# Designing a minibinder for bacterial glutathione peroxidase

Target, bacterial glutathione peroxidase: MRRRLFLSLATALPALGLTRARAEDVPHFTFPSVDGGSYDTAQWRGSPVLVVNTASMCGFAGQLADMQALHDAYAPRGLVVLAVPSDDFNQELASGAEAKEYCELQYGLTLPMTDILHVAKGDVHPFYAWARAQTGFVPQWNFNKVLLDPQGRIAGTWGSFVKPGGRQIMGAASPYLT

Starting minibinder: QDREDVREFFEELADEYGGEFAPFVEEGERVLRDPSDEEVLEKGQRVRKAFDRAYFKRERERR

This is the structural model for those sequences.
Amino acid sequence: MRRRLFLSLATALPALGLTRARAEDVPHFTFPSVDGGSYDTAQWRGSPVLVVNTASMCGFAGQLADMQALHDAYAPRGLVVLAVPSDDFNQELASGAEAKEYCELQYGLTLPMTDILHVAKGDVHPFYAWARAQTGFVPQWNFNKVLLDPQGRIAGTWGSFVKPGGRQIMGAASPYLT
Amino acid sequence: QDREDVREFFEELADEYGGEFAPFVEEGERVLRDPSDEEVLEKGQRVRKAFDRAYFKRERERR
């Protein structure tokens, strides 16, 4: 029987004082789903969440395909991979429906995907505003990454060159996989 | 480690698009000769952005 001490618990058993109460489980965010409805990060507590800002037409190097491979391989082990399409860098299609259709045809994507959002400029989505406030992180281009631990705290951020399934990100995520 | 990720990107670019986008491959090679890992990452990102813009323009024109 696996216990989820939240204690927030877990890495940080309350009796031992190993964890500080920070913004970890307090803020949660909703994202509009490209398919209608929404995702809420509170639904993913207990799971690591890799959030990646994307653009469909920034297609070379296939990080979308790498993200899908992570979804296929590690969703059974608790990893959530969320694609957040954005036109902040002028490389996205006009709508989320077009972006999803293109990505499904080009890369076979079935991972969770939001509607098109602002991540770095303009009316920036609260998740990215929060990430900036917590760490100074702002996406500098397409395919920047934020890893959330199972309590919703930022466990790492990475730029465009770091592959989603590469050593840096998987090293940060592996402690949280089941 | 950042240098290795930058190198891998430009090697993949060369393998897949070395003819059509040769100027970006050549610039990536010049960037990778910088002894500073910080400069490689910074300059590499600028070259990648320029390539991504050129790639996006080509793909829009082909649709």

All structures and binding effects described here come from a prediction model, not from laboratory measurements.

## Around target F60 and W141

What does E12Q+F51A do to the binder?

Prediction: Affinity is expected to fall sharply, and the variant has no reliable pose. In the parent, meaning the best design so far, E12 forms a salt bridge with target K163 and F51 rests against target F60. Glutamine lacks the charge and alanine the ring, so either loss could matter.

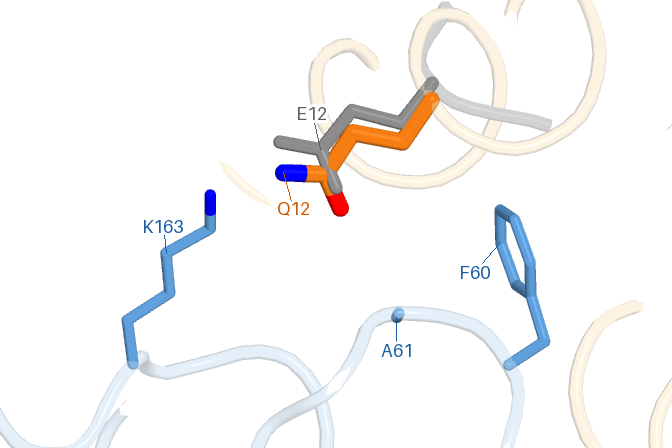
E12Q overlaid on the parent's pose near target F60 and K163, with the old side chain gray, the new one orange and target residues blue. Only one of the repeated predictions is pictured each time, with dashes for its possible hydrogen bonds; the discussion ignores those that don't recur across predictions.

How does L13I+D52T+Y55A fare?

Prediction: It is far inferior by the score, with no trustworthy placement. The parent's L13 touches target F60, Y55 covers target G59, and D52 hydrogen-bonds to target W141 and Q91. Threonine and isoleucine branch close to the backbone, which may strain the helices, while alanine offers little surface.

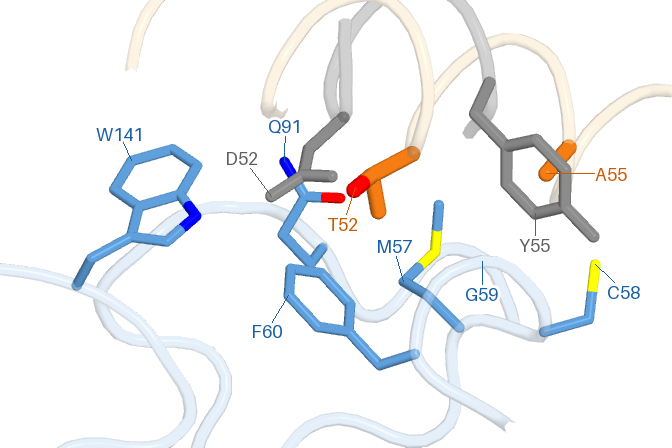
D52T and Y55A beside target C58, G59, Q91 and W141.

What follows from D5N+Q45L+E59Y?

Prediction: Predicted affinity increases, and this variant becomes the parent. N5 retains the aspartate's contact with target F161 and hydrogen bond to target Q168. L45 reaches target W141 as well as F161, and Y59, like the glutamate, lies against target M57. Less polar side chains plausibly suit these hydrophobic partners, though no replacement is tested alone.

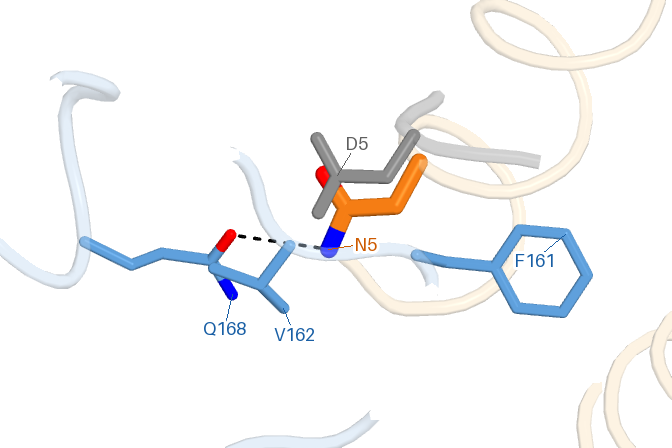
D5N near target F161, V162 and Q168.

What is the effect of F9R+D52N+Y59I?

Prediction: Binding is predicted to weaken greatly, and the pose is uncertain. Arginine puts a charge where F9 meets the rings of target F60 and F161. Asparagine may disturb D52's hydrogen bonds to target W141 and the G59 backbone, and isoleucine shortens the reach toward target M57.

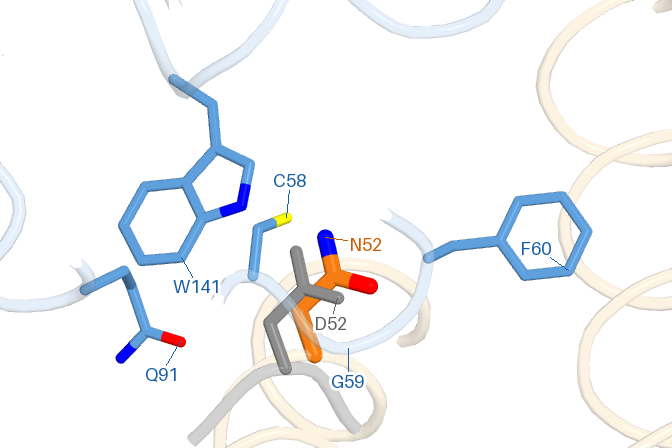
D52N overlaid on the parent's pose near target G59 and W141.

How does E12Q+L45F+D52L compare?

Prediction: The variant is much inferior by the score and cannot be placed reliably. Its side chains can form neither E12's salt bridge with target K163 nor D52's hydrogen bonds. Phenylalanine may also crowd the space L45 fills beside target W141 and F161.

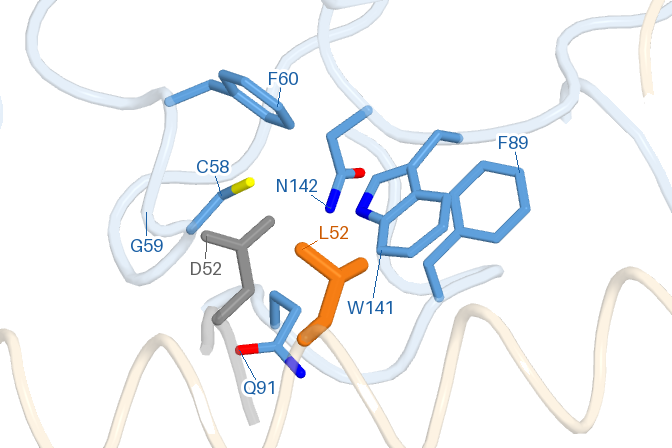
D52L among target C58, G59 and W141.

## Target M57 and F161

What comes of L41V+F56R+Y59L?

Prediction: Predicted affinity decreases steeply, with no dependable pose. In the parent, L41 touches target F161, F56 spans target M57, N90 and Q91, and Y59 also meets M57. Two shorter side chains and a new charge may leave these surfaces poorly covered.

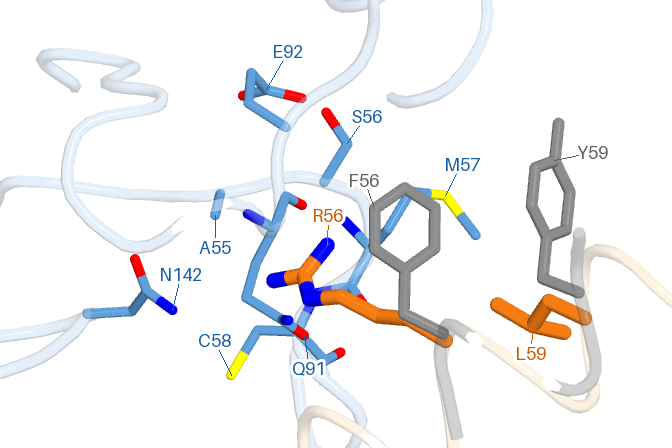
F56R and Y59L overlaid on the parent's pose near target M57 and Q91.

What about F9Y+L45H?

Prediction: The pair is expected to reduce affinity greatly. Y9 still meets target F60 and F161, but H45 keeps only F161 and loses W141. Although R48 and Y55 gain contacts, N5 loses its hydrogen bond to target Q168, and E12 and Y17 leave target F60. Added polarity may be unwelcome among these aromatic rings.

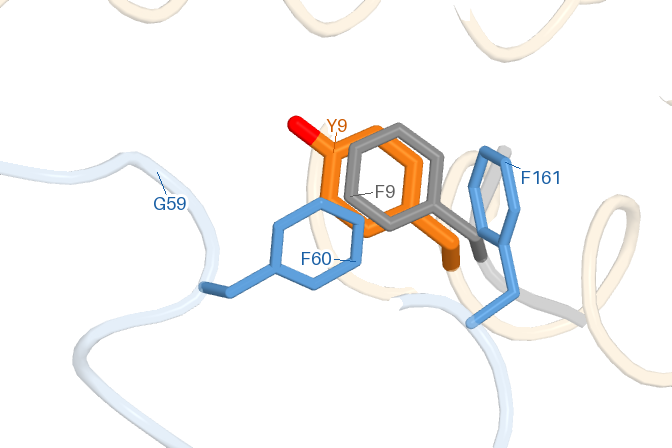
F9Y beside target G59, F60 and F161.

Where does Q1N+F56E lead?

Prediction: It is predicted to weaken binding. Binder position 1 only grazes target Q168 in either form. E56 keeps target M57 and Q91 but loses N90, while Y59 gains target Y102. A carboxylate is probably a poor partner for methionine's nonpolar side chain.

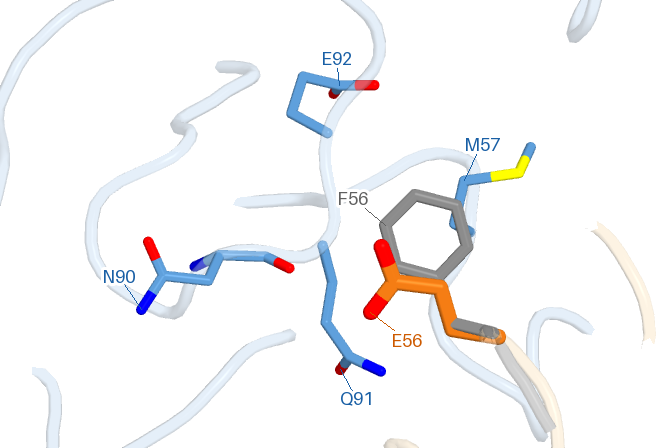
F56E near target M57, N90 and Q91.

What does E16K+F56I bring?

Prediction: The pair is expected to enhance affinity and is carried forward. Binder position 16 stays at the fringe of target F60. I56 touches target M57 and Q91, just as E56 does, hinting that hydrophobic character matters more than reaching N90. Y17 also gains a hydrogen bond to the target G59 backbone, and Y55 gains target C58. Lysine's share in the result is unresolved.

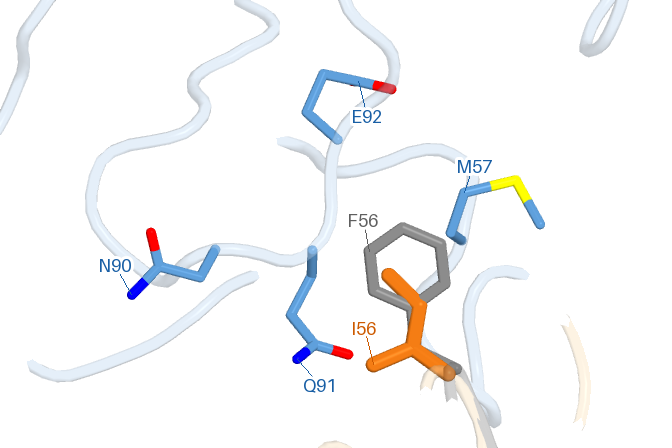
F56I beside target M57, N90 and Q91.

## The target's C58 and Q140 loops

How does the binder respond to K16P+Y55H+R60Y?

Prediction: Predicted affinity drops heavily, and no reliable pose emerges. K16 and R60 have only marginal contacts in the parent, whereas Y55 covers target C58 and G59. Histidine is smaller and more polar, and proline may break the binder's first helix.

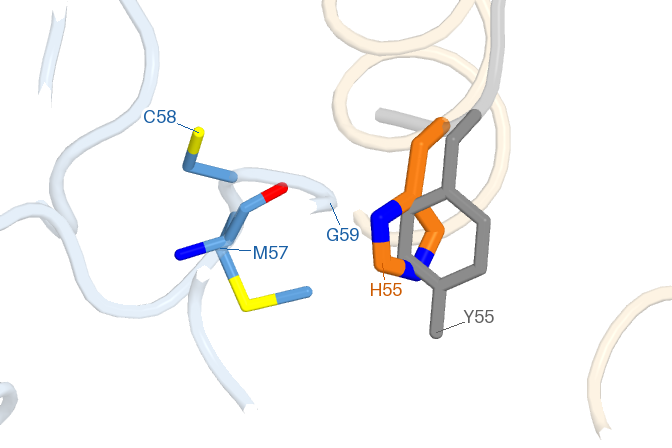
Y55H near target M57, C58 and G59.

What happens with L41Q+K49D+D52Q?

Prediction: This variant is far inferior by the score, its placement uncertain. Glutamine makes L41's contact with target F161 polar. Aspartate reverses the charge of K49, which lies along target W141 and hydrogen-bonds to the Q140 backbone. The longer Q52 may miss D52's hydrogen bond to W141.

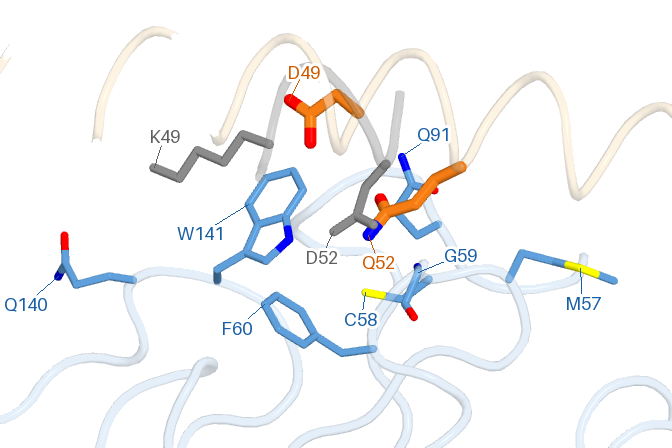
D52Q and K49D near target Q140 and W141.

## Between target F161, F60 and M57

What results from L41V+R48Q+I56R?

Prediction: Binding is predicted to weaken markedly, and the pose shifts. V41 still touches target F161. Position 48 trades target S160 and F161 for F60 and a hydrogen bond to W141, while R56 swaps packing on target M57 and Q91 for a hydrogen bond to the N90 backbone. E12 and L13 leave target F60, and Y17 loses its bond to target G59. The new polar contacts may not repay the lost packing at 56.

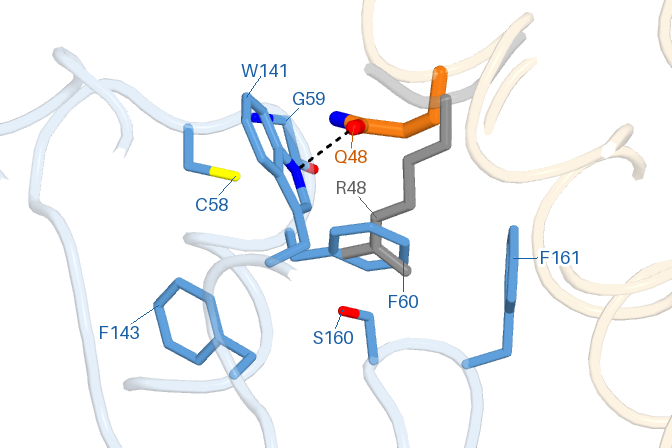
R48Q among target F60, W141, S160 and F161.

How does G44A+I56R+Y59L perform?

Prediction: A large reduction in affinity is expected, with no credible pose. G44 only brushes target F161, though an added methyl could crowd it. I56 and Y59 both cover target M57 in the parent, and arginine with leucine again appears a poor substitute.

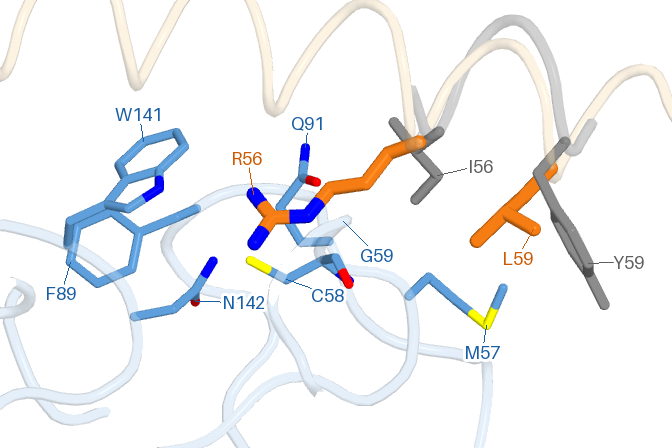
I56R and Y59L overlaid on the parent's pose near target M57 and Q91.

What is the outcome of R48Q+I56F+Y59E?

Prediction: Predicted affinity decreases. Q48 again leaves target S160 and F161 for F60 and W141, with the same losses at E12, L13 and Y17. F56 touches target M57 and C58, but E59 has no lasting contact. Losing tyrosine's packing on M57 is one plausible cost.

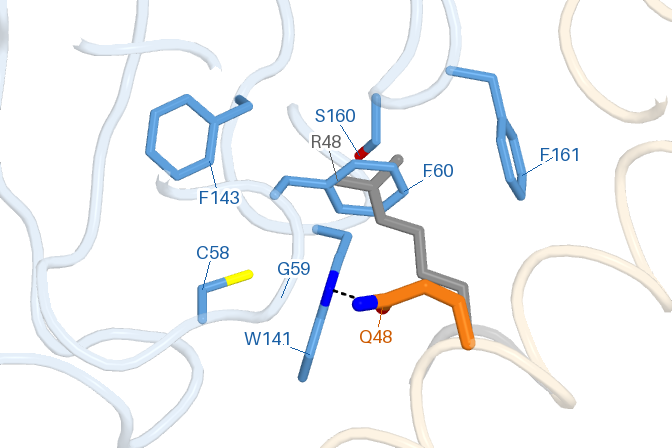
R48Q beside target F60, W141 and S160.

What does D52P+Y59S change?

Prediction: It is much inferior by the score and lacks a reliable pose. Proline cannot make D52's hydrogen bond to target W141 and may kink the binder's third helix. Serine offers target M57 far less surface than tyrosine.

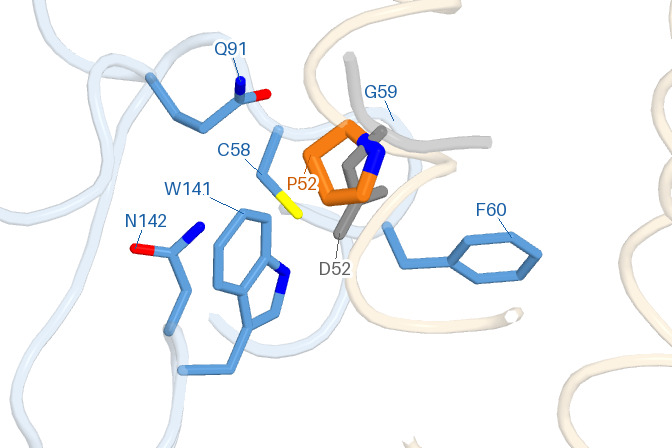
D52P overlaid on the parent's pose near target C58, G59 and W141.

How does D2R+D15E+R48A turn out?

Prediction: It is predicted to strengthen binding and becomes the parent. Binder positions 2 and 15 have no steady target contact before or after. A48 gives up arginine's hydrogen bond to the target S160 backbone and its packing on S160 and F161, touching F60 instead, while F9 gains target G59. A small side chain may let the helix settle more comfortably, although the distant replacements could contribute. E12, L13 and Y17 lose the same contacts as in the Q48 variants, so those losses alone do not explain the earlier results.

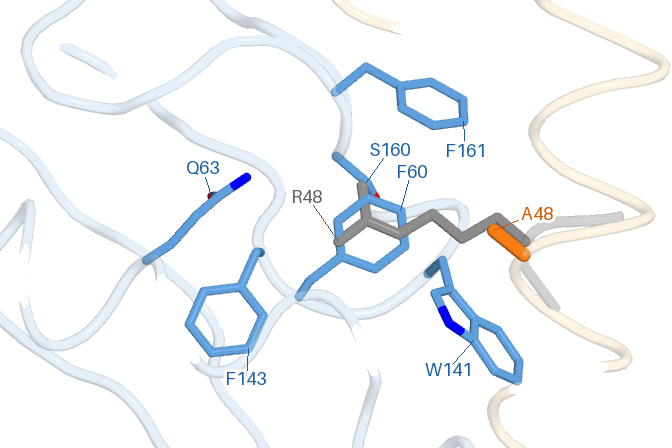
R48A near target F60, S160 and F161.

What is the consequence of F9M+I56P?

Prediction: The pair is expected to reduce affinity severely. M9 preserves contact with target G59, F60 and F161, but P56 loses target M57 and Q91. Binder F51 also leaves G59, Y55 leaves M57, and N5 loses its hydrogen bond to target Q168. Helix distortion by proline is a likely cause, though methionine may share the blame.

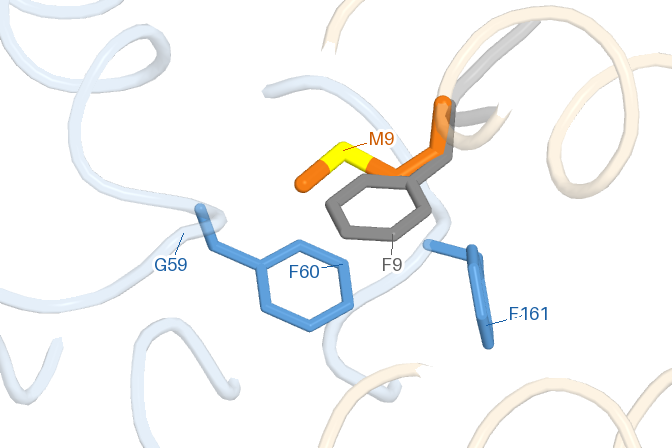
F9M beside target G59, F60 and F161.

## The whole interface

Which design is best overall?

The one carrying D2R+D5N+D15E+E16K+Q45L+R48A+F56I+E59Y is far superior to the start by the score, and its interface is modelled with confidence.

Final sequence: QRRENVREFFEELAEKYGGEFAPFVEEGERVLRDPSDEEVLEKGLRVAKAFDRAYIKRYRERR

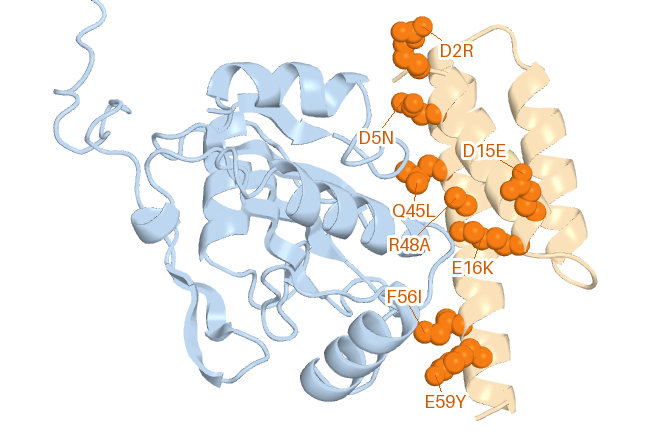
The final complex, with the target pale blue, the binder pale orange and side chains that differ from the start as orange spheres.

What does this target want from a binder?

The predictions favor hydrophobic cover for two patches. At target F60, W141 and F161, the binder supplies aromatic F9, aliphatic V6 and L45, and small A48. At target M57, it supplies I56 and the rings of Y55 and Y59, with F51 nearby on target G59.

They also favor keeping the binder's polar anchors: N5 to target Q168, E12 to K163, K49 to the Q140 backbone, and D52 to W141 and the G59 backbone. Every variant replacing D52 loses its reliable pose, though each carries other changes too.

The predictions disfavor prolines within the helices, charged side chains at binder positions 9 and 56, added polarity at 41 and 45, and smaller residues at 55 and 59. Because replacements always come in groups, these preferences remain inferences.